Interviewer: The target is a Radical SAM core domain-containing protein: MKLGGIIDISTKDLPNKASMVLLTVGCNFNCAFCHNKYLLQENVGREYSIQELVDKIKSNLLVSGVSIIGGEPTLQEDLHEFCKEVKKTGKYLSIDTNGSNPEMIKLIAPYINRVALDLKGPLKLDILKKITGVNVDLGKIFETIEFVNSYKAIDFEIRTTYVENLLSSENIEEIVKYLTSLSFKGNFVLQQYQFREGVGEKFKDIFSKPEHEILLNLLNPYKNSELPFKIFLRDEVVGYCSIDNL

The starting minibinder is: MRLLFRQPRLRLEQDDDGDAYLTISDGDKDYSFRARADVYDDYYEFTVRFRFRGRDYNAIIPVPRER

Predicted starting complex, target first:
Amino acid sequence: MKLGGIIDISTKDLPNKASMVLLTVGCNFNCAFCHNKYLLQENVGREYSIQELVDKIKSNLLVSGVSIIGGEPTLQEDLHEFCKEVKKTGKYLSIDTNGSNPEMIKLIAPYINRVALDLKGPLKLDILKKITGVNVDLGKIFETIEFVNSYKAIDFEIRTTYVENLLSSENIEEIVKYLTSLSFKGNFVLQQYQFREGVGEKFKDIFSKPEHEILLNLLNPYKNSELPFKIFLRDEVVGYCSIDNL
Amino acid sequence: MRLLFRQPRLRLEQDDDGDAYLTISDGDKDYSFRARADVYDDYYEFTVRFRFRGRDYNAIIPVPRER
């Protein structure tokens, strides 16, 4: 696997669990607000053997979780073999994905504990092209969501980063309606866009960070609702919190 | 000391001077390492680099702050 970094202890990647984080190089999207945009550059990162990574994971006695993030982990050709070996360690394995590769997700599903799917916006080509910079294959994303939602052994999180001036309250409503129509049984997370590590300085002035109160107002219609899934806010004020506790 | 974060073998605490420490518990002893804090409007980001039992670690722990 080609990695641009390894974080031995992180508390920002898994809910309520410290994890080791593997940052994969390369992505098939080119999102304007990608937090890890440096991972898309040529000559970034280094190739690790599966044995090297497994040894690093086993030697880390301070965490019980492993999170594979970065660019798009499903582009790594040896991801399947990696997941098989990590399962043998007994550690909790989480994968972040944009959902564009249902075939790899199906292949690794028996060996992973969690999928965190970045749903960039409502499943509309115009909006997704603006956000991702590419022509997204909606059918592949639908297939990934439906598969993982039906796979009972996986903790399923779907998250949308709210960027003021790119998404609207109507777009959030469209996402919630879509997830309701699927009987989605996981967690939906609205994430605050933050200009932080891995984001280029030139994007500071293009996209505005939504304030906590704006995010509360967006989510207020869904508090204490009878939806088949739970809704969380992830922002700088609350960290990670169910909207029913806000 | 104020508790900022806890897992079974890890805790992050902040003293009255605002300095933060990551403590590792091995069941018999505690080992503490001073964290670097980056301060933002609504949260801290604590980073710690340390060596423990012959392994190097880098840790990143964001903590919301109350206003």

Designer: Every structure and binding change here is a computational prediction, not an observation.

Interviewer: The first variant combines F5M and R55Y. Binder F5 rests on target T11, while binder R55 forms a salt bridge with target D8, hydrogen-bonds to S59 and the K56 backbone, and touches N60. What is the consequence?

Designer: Greatly reduced predicted binding. M5 still meets T11, but Y55 only leans on S59. Losing arginine's charge and hydrogen bonds is the likelier cause. The starting design remains the template.

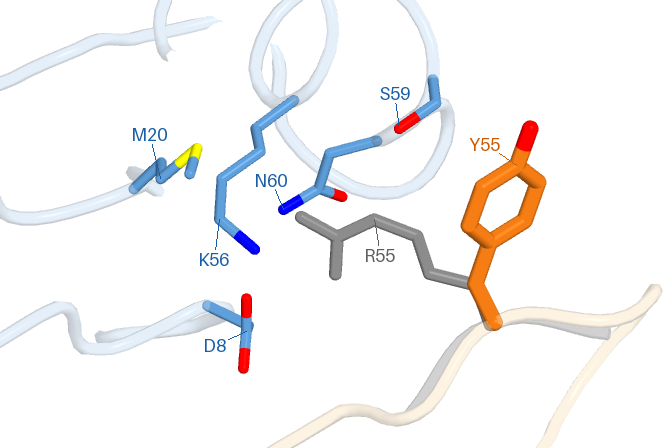
R55Y near target D8, K56, S59 and N60, with the old side chain gray, the new one orange and target residues blue. Throughout, dashed lines are the polar contacts of just the one model drawn; the discussion ignores those that don't recur across predictions.

Interviewer: Binder R9 hydrogen-bonds to the target's L61 backbone, and binder Y43 to R196, while touching E236. How does affinity change with R9F and Y43M?

Designer: Predicted affinity holds steady, so the template stays. F9 has no lasting contact and M43 only grazes the target. A new salt bridge from binder D41 to target K209 may compensate.

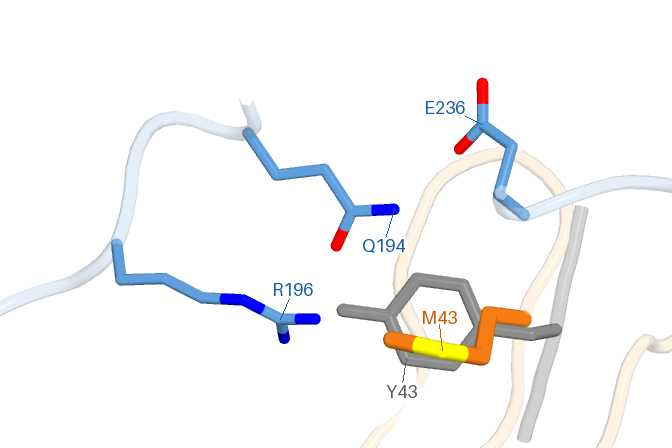
Y43M near target Q194, R196 and E236.

Interviewer: Binder Q7 contacts target K17 and bonds to the N16 backbone; binder F50 lies against I9 and L62. Should Q7R with F50Y help?

Designer: No, expect a steep decline, with no reliable bound arrangement. Arginine beside K17 could be repelled, or the tyrosine hydroxyl could be stranded among hydrophobic groups.

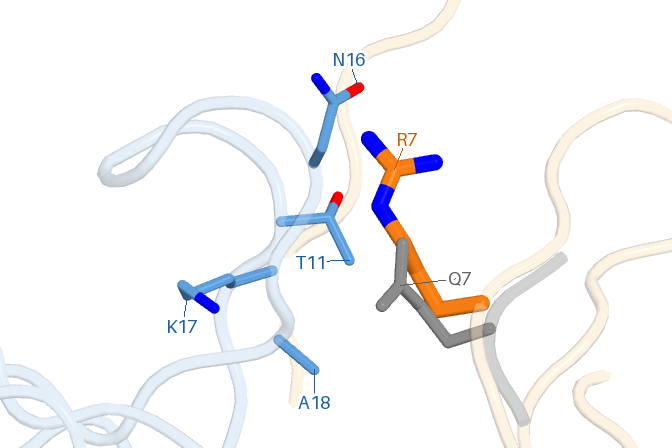
Q7R near target N16, K17 and A18.

Interviewer: Binder N58 hydrogen-bonds to the backbone of target I6 and D8. Binder D56 just brushes D8, and P64 brushes E236, V237 and G239. Are D56E, N58A and P64H bad news?

Designer: Yes, predicted binding suffers badly. A58 keeps the main-chain pairing with target D8 and I9 but loses the side-chain bonds, which plausibly outweighs H64's new bond to the E236 backbone. E56 remains peripheral.

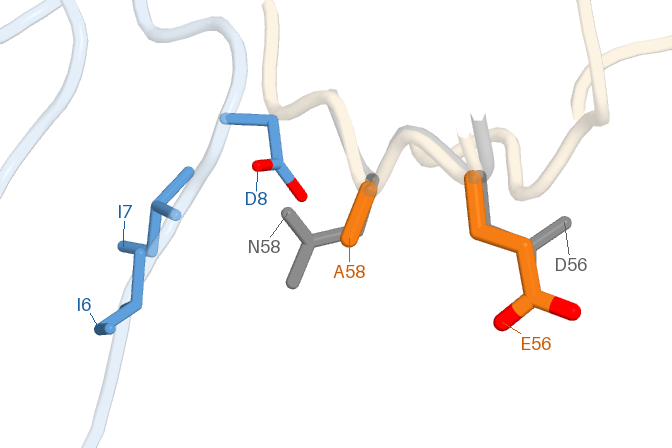
N58A and D56E near target I6, I7 and D8.

Interviewer: Binder I24 touches target L62, and binder D41 has no steady partner. Is I24V with D41G an improvement?

Designer: Yes, a predicted improvement, and the new template. V24 still meets L62, and G41 skims target E236. Removing an acid near E236 may help, though neither mutation is isolated.

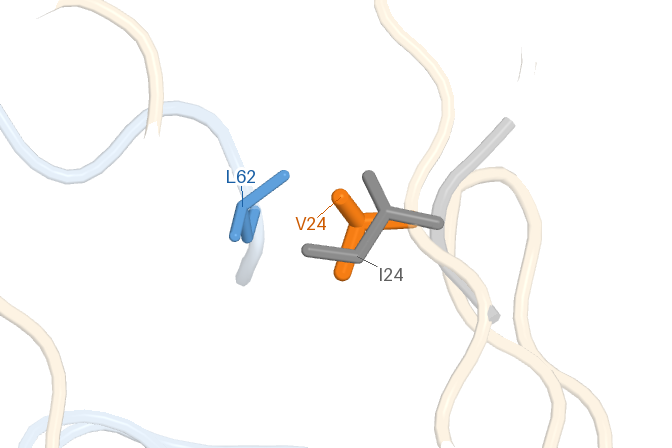
I24V beside target L62.

Interviewer: Rate E45D, Y57F and N58Y. Binder E45 forms salt bridges with target K12 and R196, binder Y57 covers D8, I9, N60 and L62, and N58 has those backbone bonds.

Designer: Harmful, most likely. F57 keeps the packing, but the shorter D45 reaches only R196, and Y58 trades its side-chain hydrogen bonds for contact with target I7. Either loss could matter.

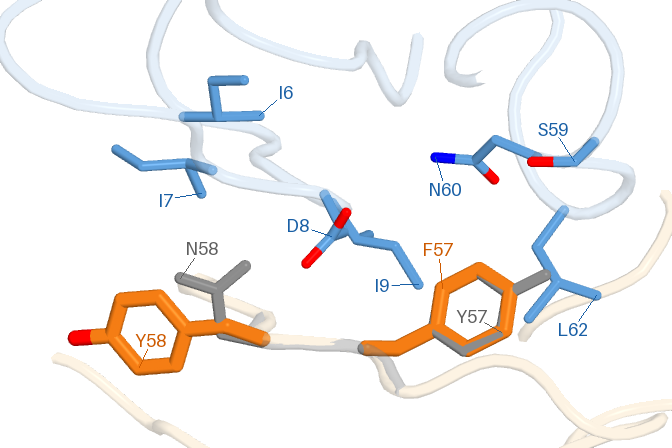
Y57F and N58Y near target I6, D8, I9, N60 and L62.

Interviewer: Binder R9 now rests on target L62, and R55 holds its network around target D8. What follows from R9Y and R55H?

Designer: Sharply reduced predicted binding. Y9 hardly reaches L62, and H55 hardly reaches S59. Histidine is shorter than arginine and mostly uncharged, so it probably cannot sustain that network.

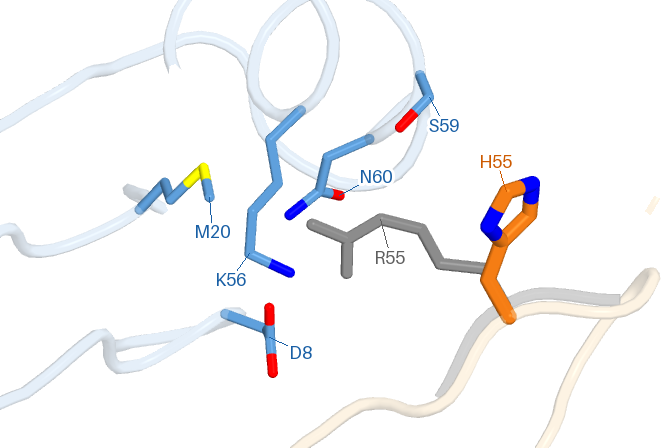
R55H near target D8, K56, S59 and N60.

Interviewer: Binder P62 sits against target K12. What does P62T do to affinity?

Designer: Predicted affinity is about level, so it isn't adopted. T62 keeps that contact and gains a backbone hydrogen bond to target T11, plausibly through the NH that proline lacks, but with no clear benefit.

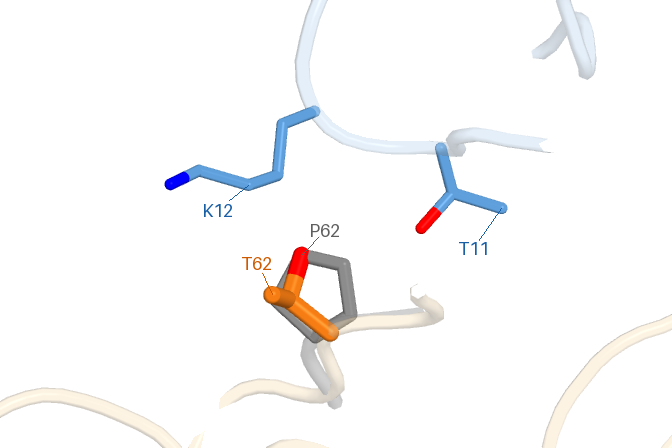
P62T near target T11 and K12.

Interviewer: Binder A59 nestles against target I9. Would A59L improve things?

Designer: No, expect a large decline, with no dependable pose. Position 59 lies within the stretch that pairs with the target's backbone, where leucine probably has no room.

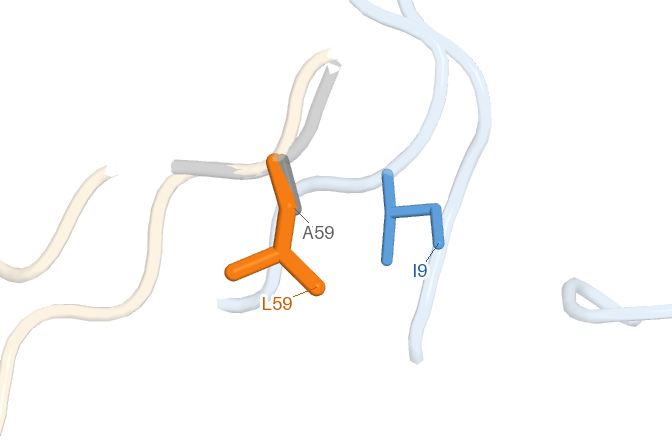
A59L beside target I9.

Interviewer: Binder F5 meets target T11, Q7 meets N16 and K17, and E45 bridges K12 and R196. Do F5Y, Q7H and E45R spell trouble?

Designer: Yes, predicted binding suffers. Y5 keeps T11 and H7 bonds to target A18's backbone instead, but R45 loses both salt bridges. A positive charge facing two others is the natural suspect.

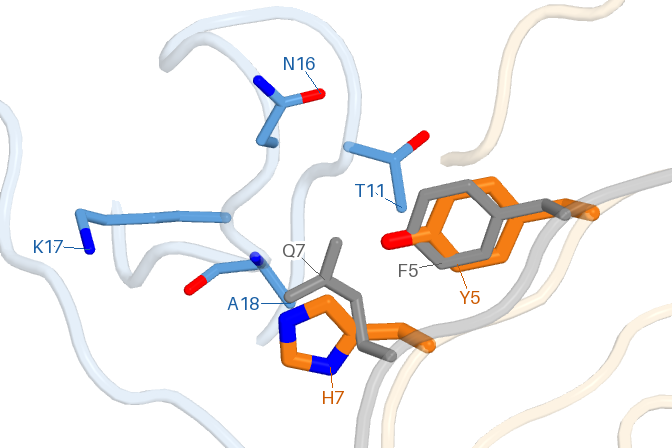
Q7H and F5Y near target T11, N16, K17 and A18.

Interviewer: Binder R55 and N58 both engage target D8. Does R55E with N58Q beat the template?

Designer: No, it's a big predicted step backward, with no trustworthy pose. Glutamate would repel D8, and glutamine may be too long for asparagine's bonds.

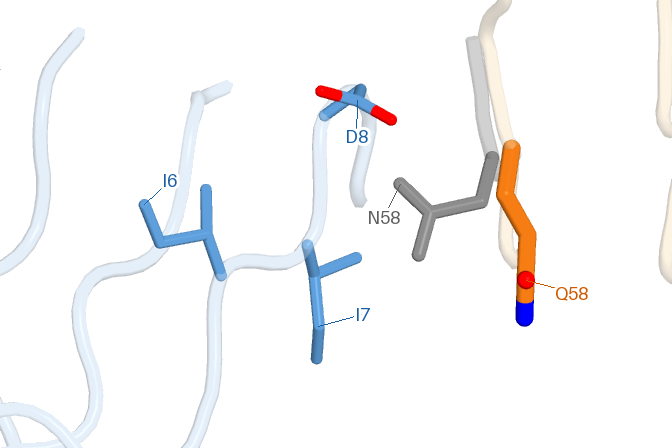
N58Q near target I6, I7 and D8.

Interviewer: Rate R9L, L10F and D42M. Binder R9 touches target L62, L10 touches I9 and L62, and D42 bonds to E236's backbone despite their like charges.

Designer: Neutral, most likely, so the template stands. L9 keeps L62, F10 adds target A18, and M42 lies against E236 and V237. Extra packing and less repulsion may offset the hydrogen bonds lost by binder residues 7 and 42.

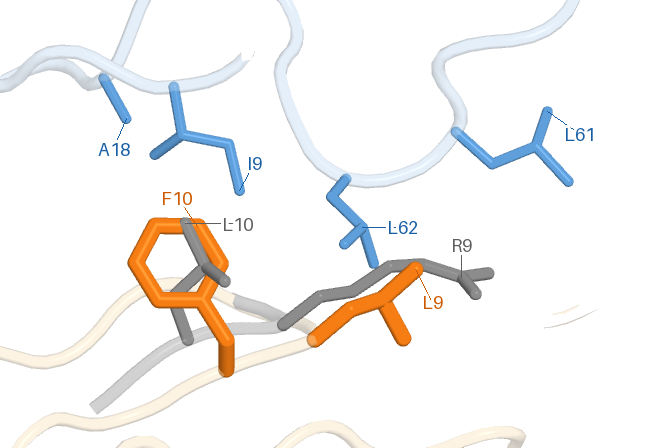
L10F and R9L near target I9, A18, L61 and L62.

Interviewer: Binder L10 and F50 share target I9 and L62, and binder I61 touches T11. What comes of L10Y, F50Y and I61L?

Designer: Much weaker predicted binding, and no convincing pose. Both variants containing F50Y end this way, suggesting that this hydrophobic patch dislikes hydroxyls, though the other mutations may contribute.

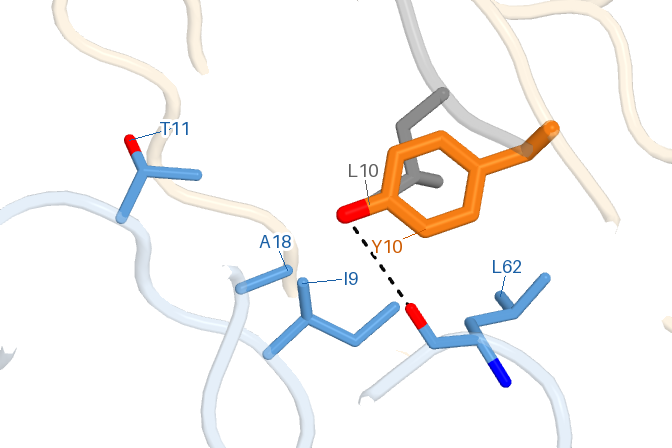
L10Y near target I9, T11, A18 and L62.

Interviewer: Binder R6 and R36 have no steady target contacts, and P62 touches target K12. How does affinity respond to R6Q, R36E and P62T?

Designer: Predicted affinity rises, and all three enter the template. T62 again bonds to target T11, while Q6 and E36 make no lasting contact. P62T alone was level, so the other two probably matter, perhaps through overall charge; the contacts don't explain it.

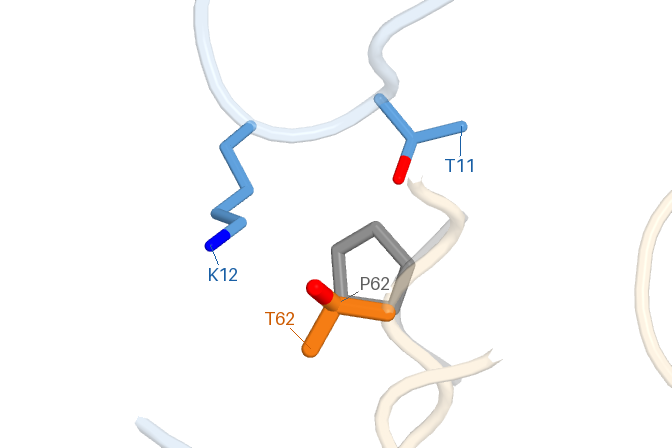
P62T beside target T11 and K12.

Interviewer: Binder L10 lies on target I9 and L62, and R53 grazes L61. Should L10M with R53G help?

Designer: No, expect no meaningful change, and the template stays. Methionine, also hydrophobic, keeps both contacts. G53 loses a touch that was apparently dispensable.

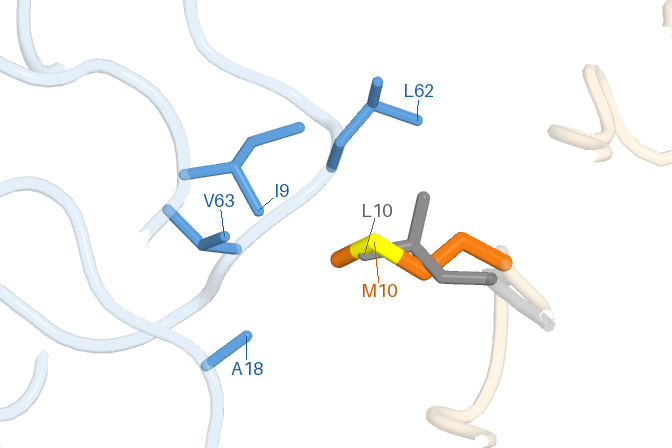
L10M near target I9 and L62.

Interviewer: Are L10F, Y40N and R53W bad news? Binder L10 and R53 sit as before, and Y40 skims target E236.

Designer: Yes, predicted binding drops. W53 settles on target L61 and N40 skims R196, but F10 exchanges L62 for A18. Binder D42 also swaps its E236 bond for a salt bridge to K209. L10F appeared in a neutral variant, so the cause is uncertain.

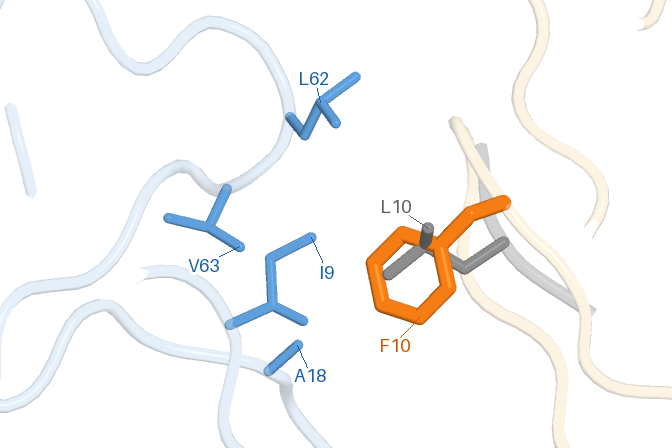
L10F near target I9, A18 and L62.

Interviewer: Binder F5 rests on target T11. Does F5W improve on the template?

Designer: Yes, a predicted improvement, and it is carried forward. W5 spans target T11 and A18, so the larger ring probably buries more surface, even though binder R9 slips off L62.

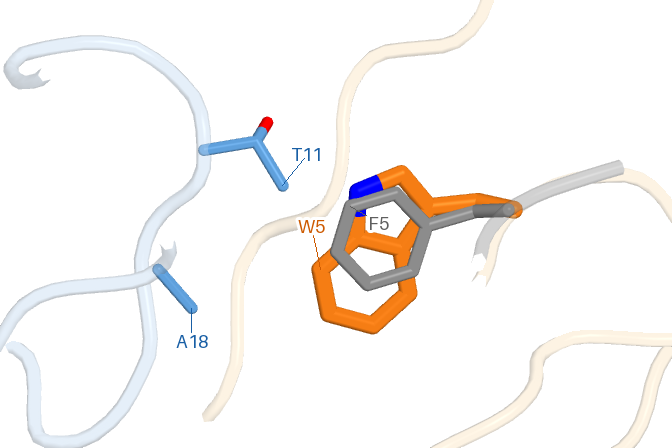
F5W near target T11 and A18.

Interviewer: Rate R9T, D42E and I60L. Binder R9 bonds to the backbone of target L61, and D42 to that of E236. Binder I60 touches I7 and pairs with I9 and T11.

Designer: Harmful, most likely. E42 and L60 keep those contacts, but T9 loses its bond, and binder Q7 and Y57 lose theirs to target A18 and L61. Other variants tolerate replacing R9, so a subtle shift from leucine's different branching may contribute.

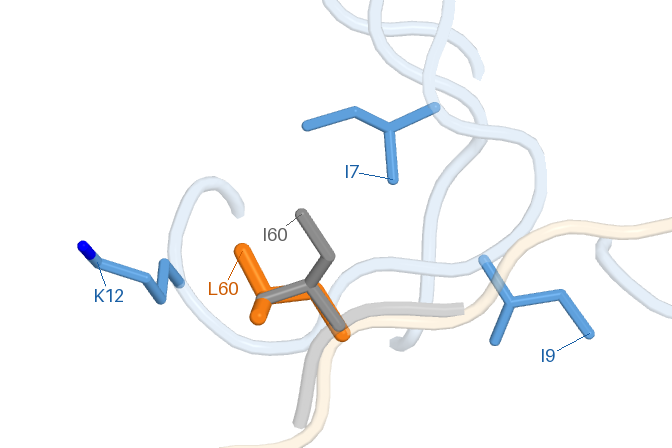
I60L near target I7, I9 and K12.

Interviewer: Which design is best overall?

Designer: The template carrying F5W, R6Q, I24V, R36E, D41G and P62T, predicted to bind far better than the start: MRLLWQQPRLRLEQDDDGDAYLTVSDGDKDYSFRAEADVYGDYYEFTVRFRFRGRDYNAIITVPRER

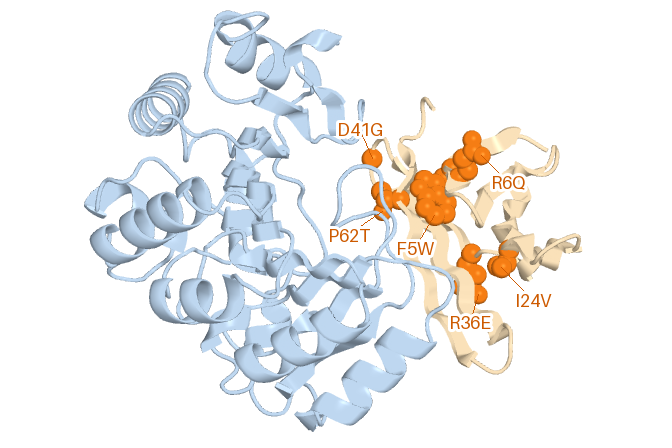
The final complex, with the target pale blue, the binder pale orange and the changed side chains as orange spheres.

Interviewer: What does this target want from a binder?

Designer: The predictions favor a binder strand, residues 58 to 62, pairing with the target's backbone from D8 to T11, with asparagine at 58 and a small side chain at 59. They favor binder R55 for target D8 and S59, and E45 for K12 and R196. Target I9 and L62 suit a hydrophobic cluster of binder L10, V24, F50, F52 and the ring of Y57, while T11 and A18 suit tryptophan at binder position 5. Binder positions 9, 43 and 53 appear more forgiving.

The predictions disfavor bulk at 59 and, on evidence from combined mutations, replacing R55 or N58, shortening or reversing the acid at 45, and adding a hydroxyl at 50.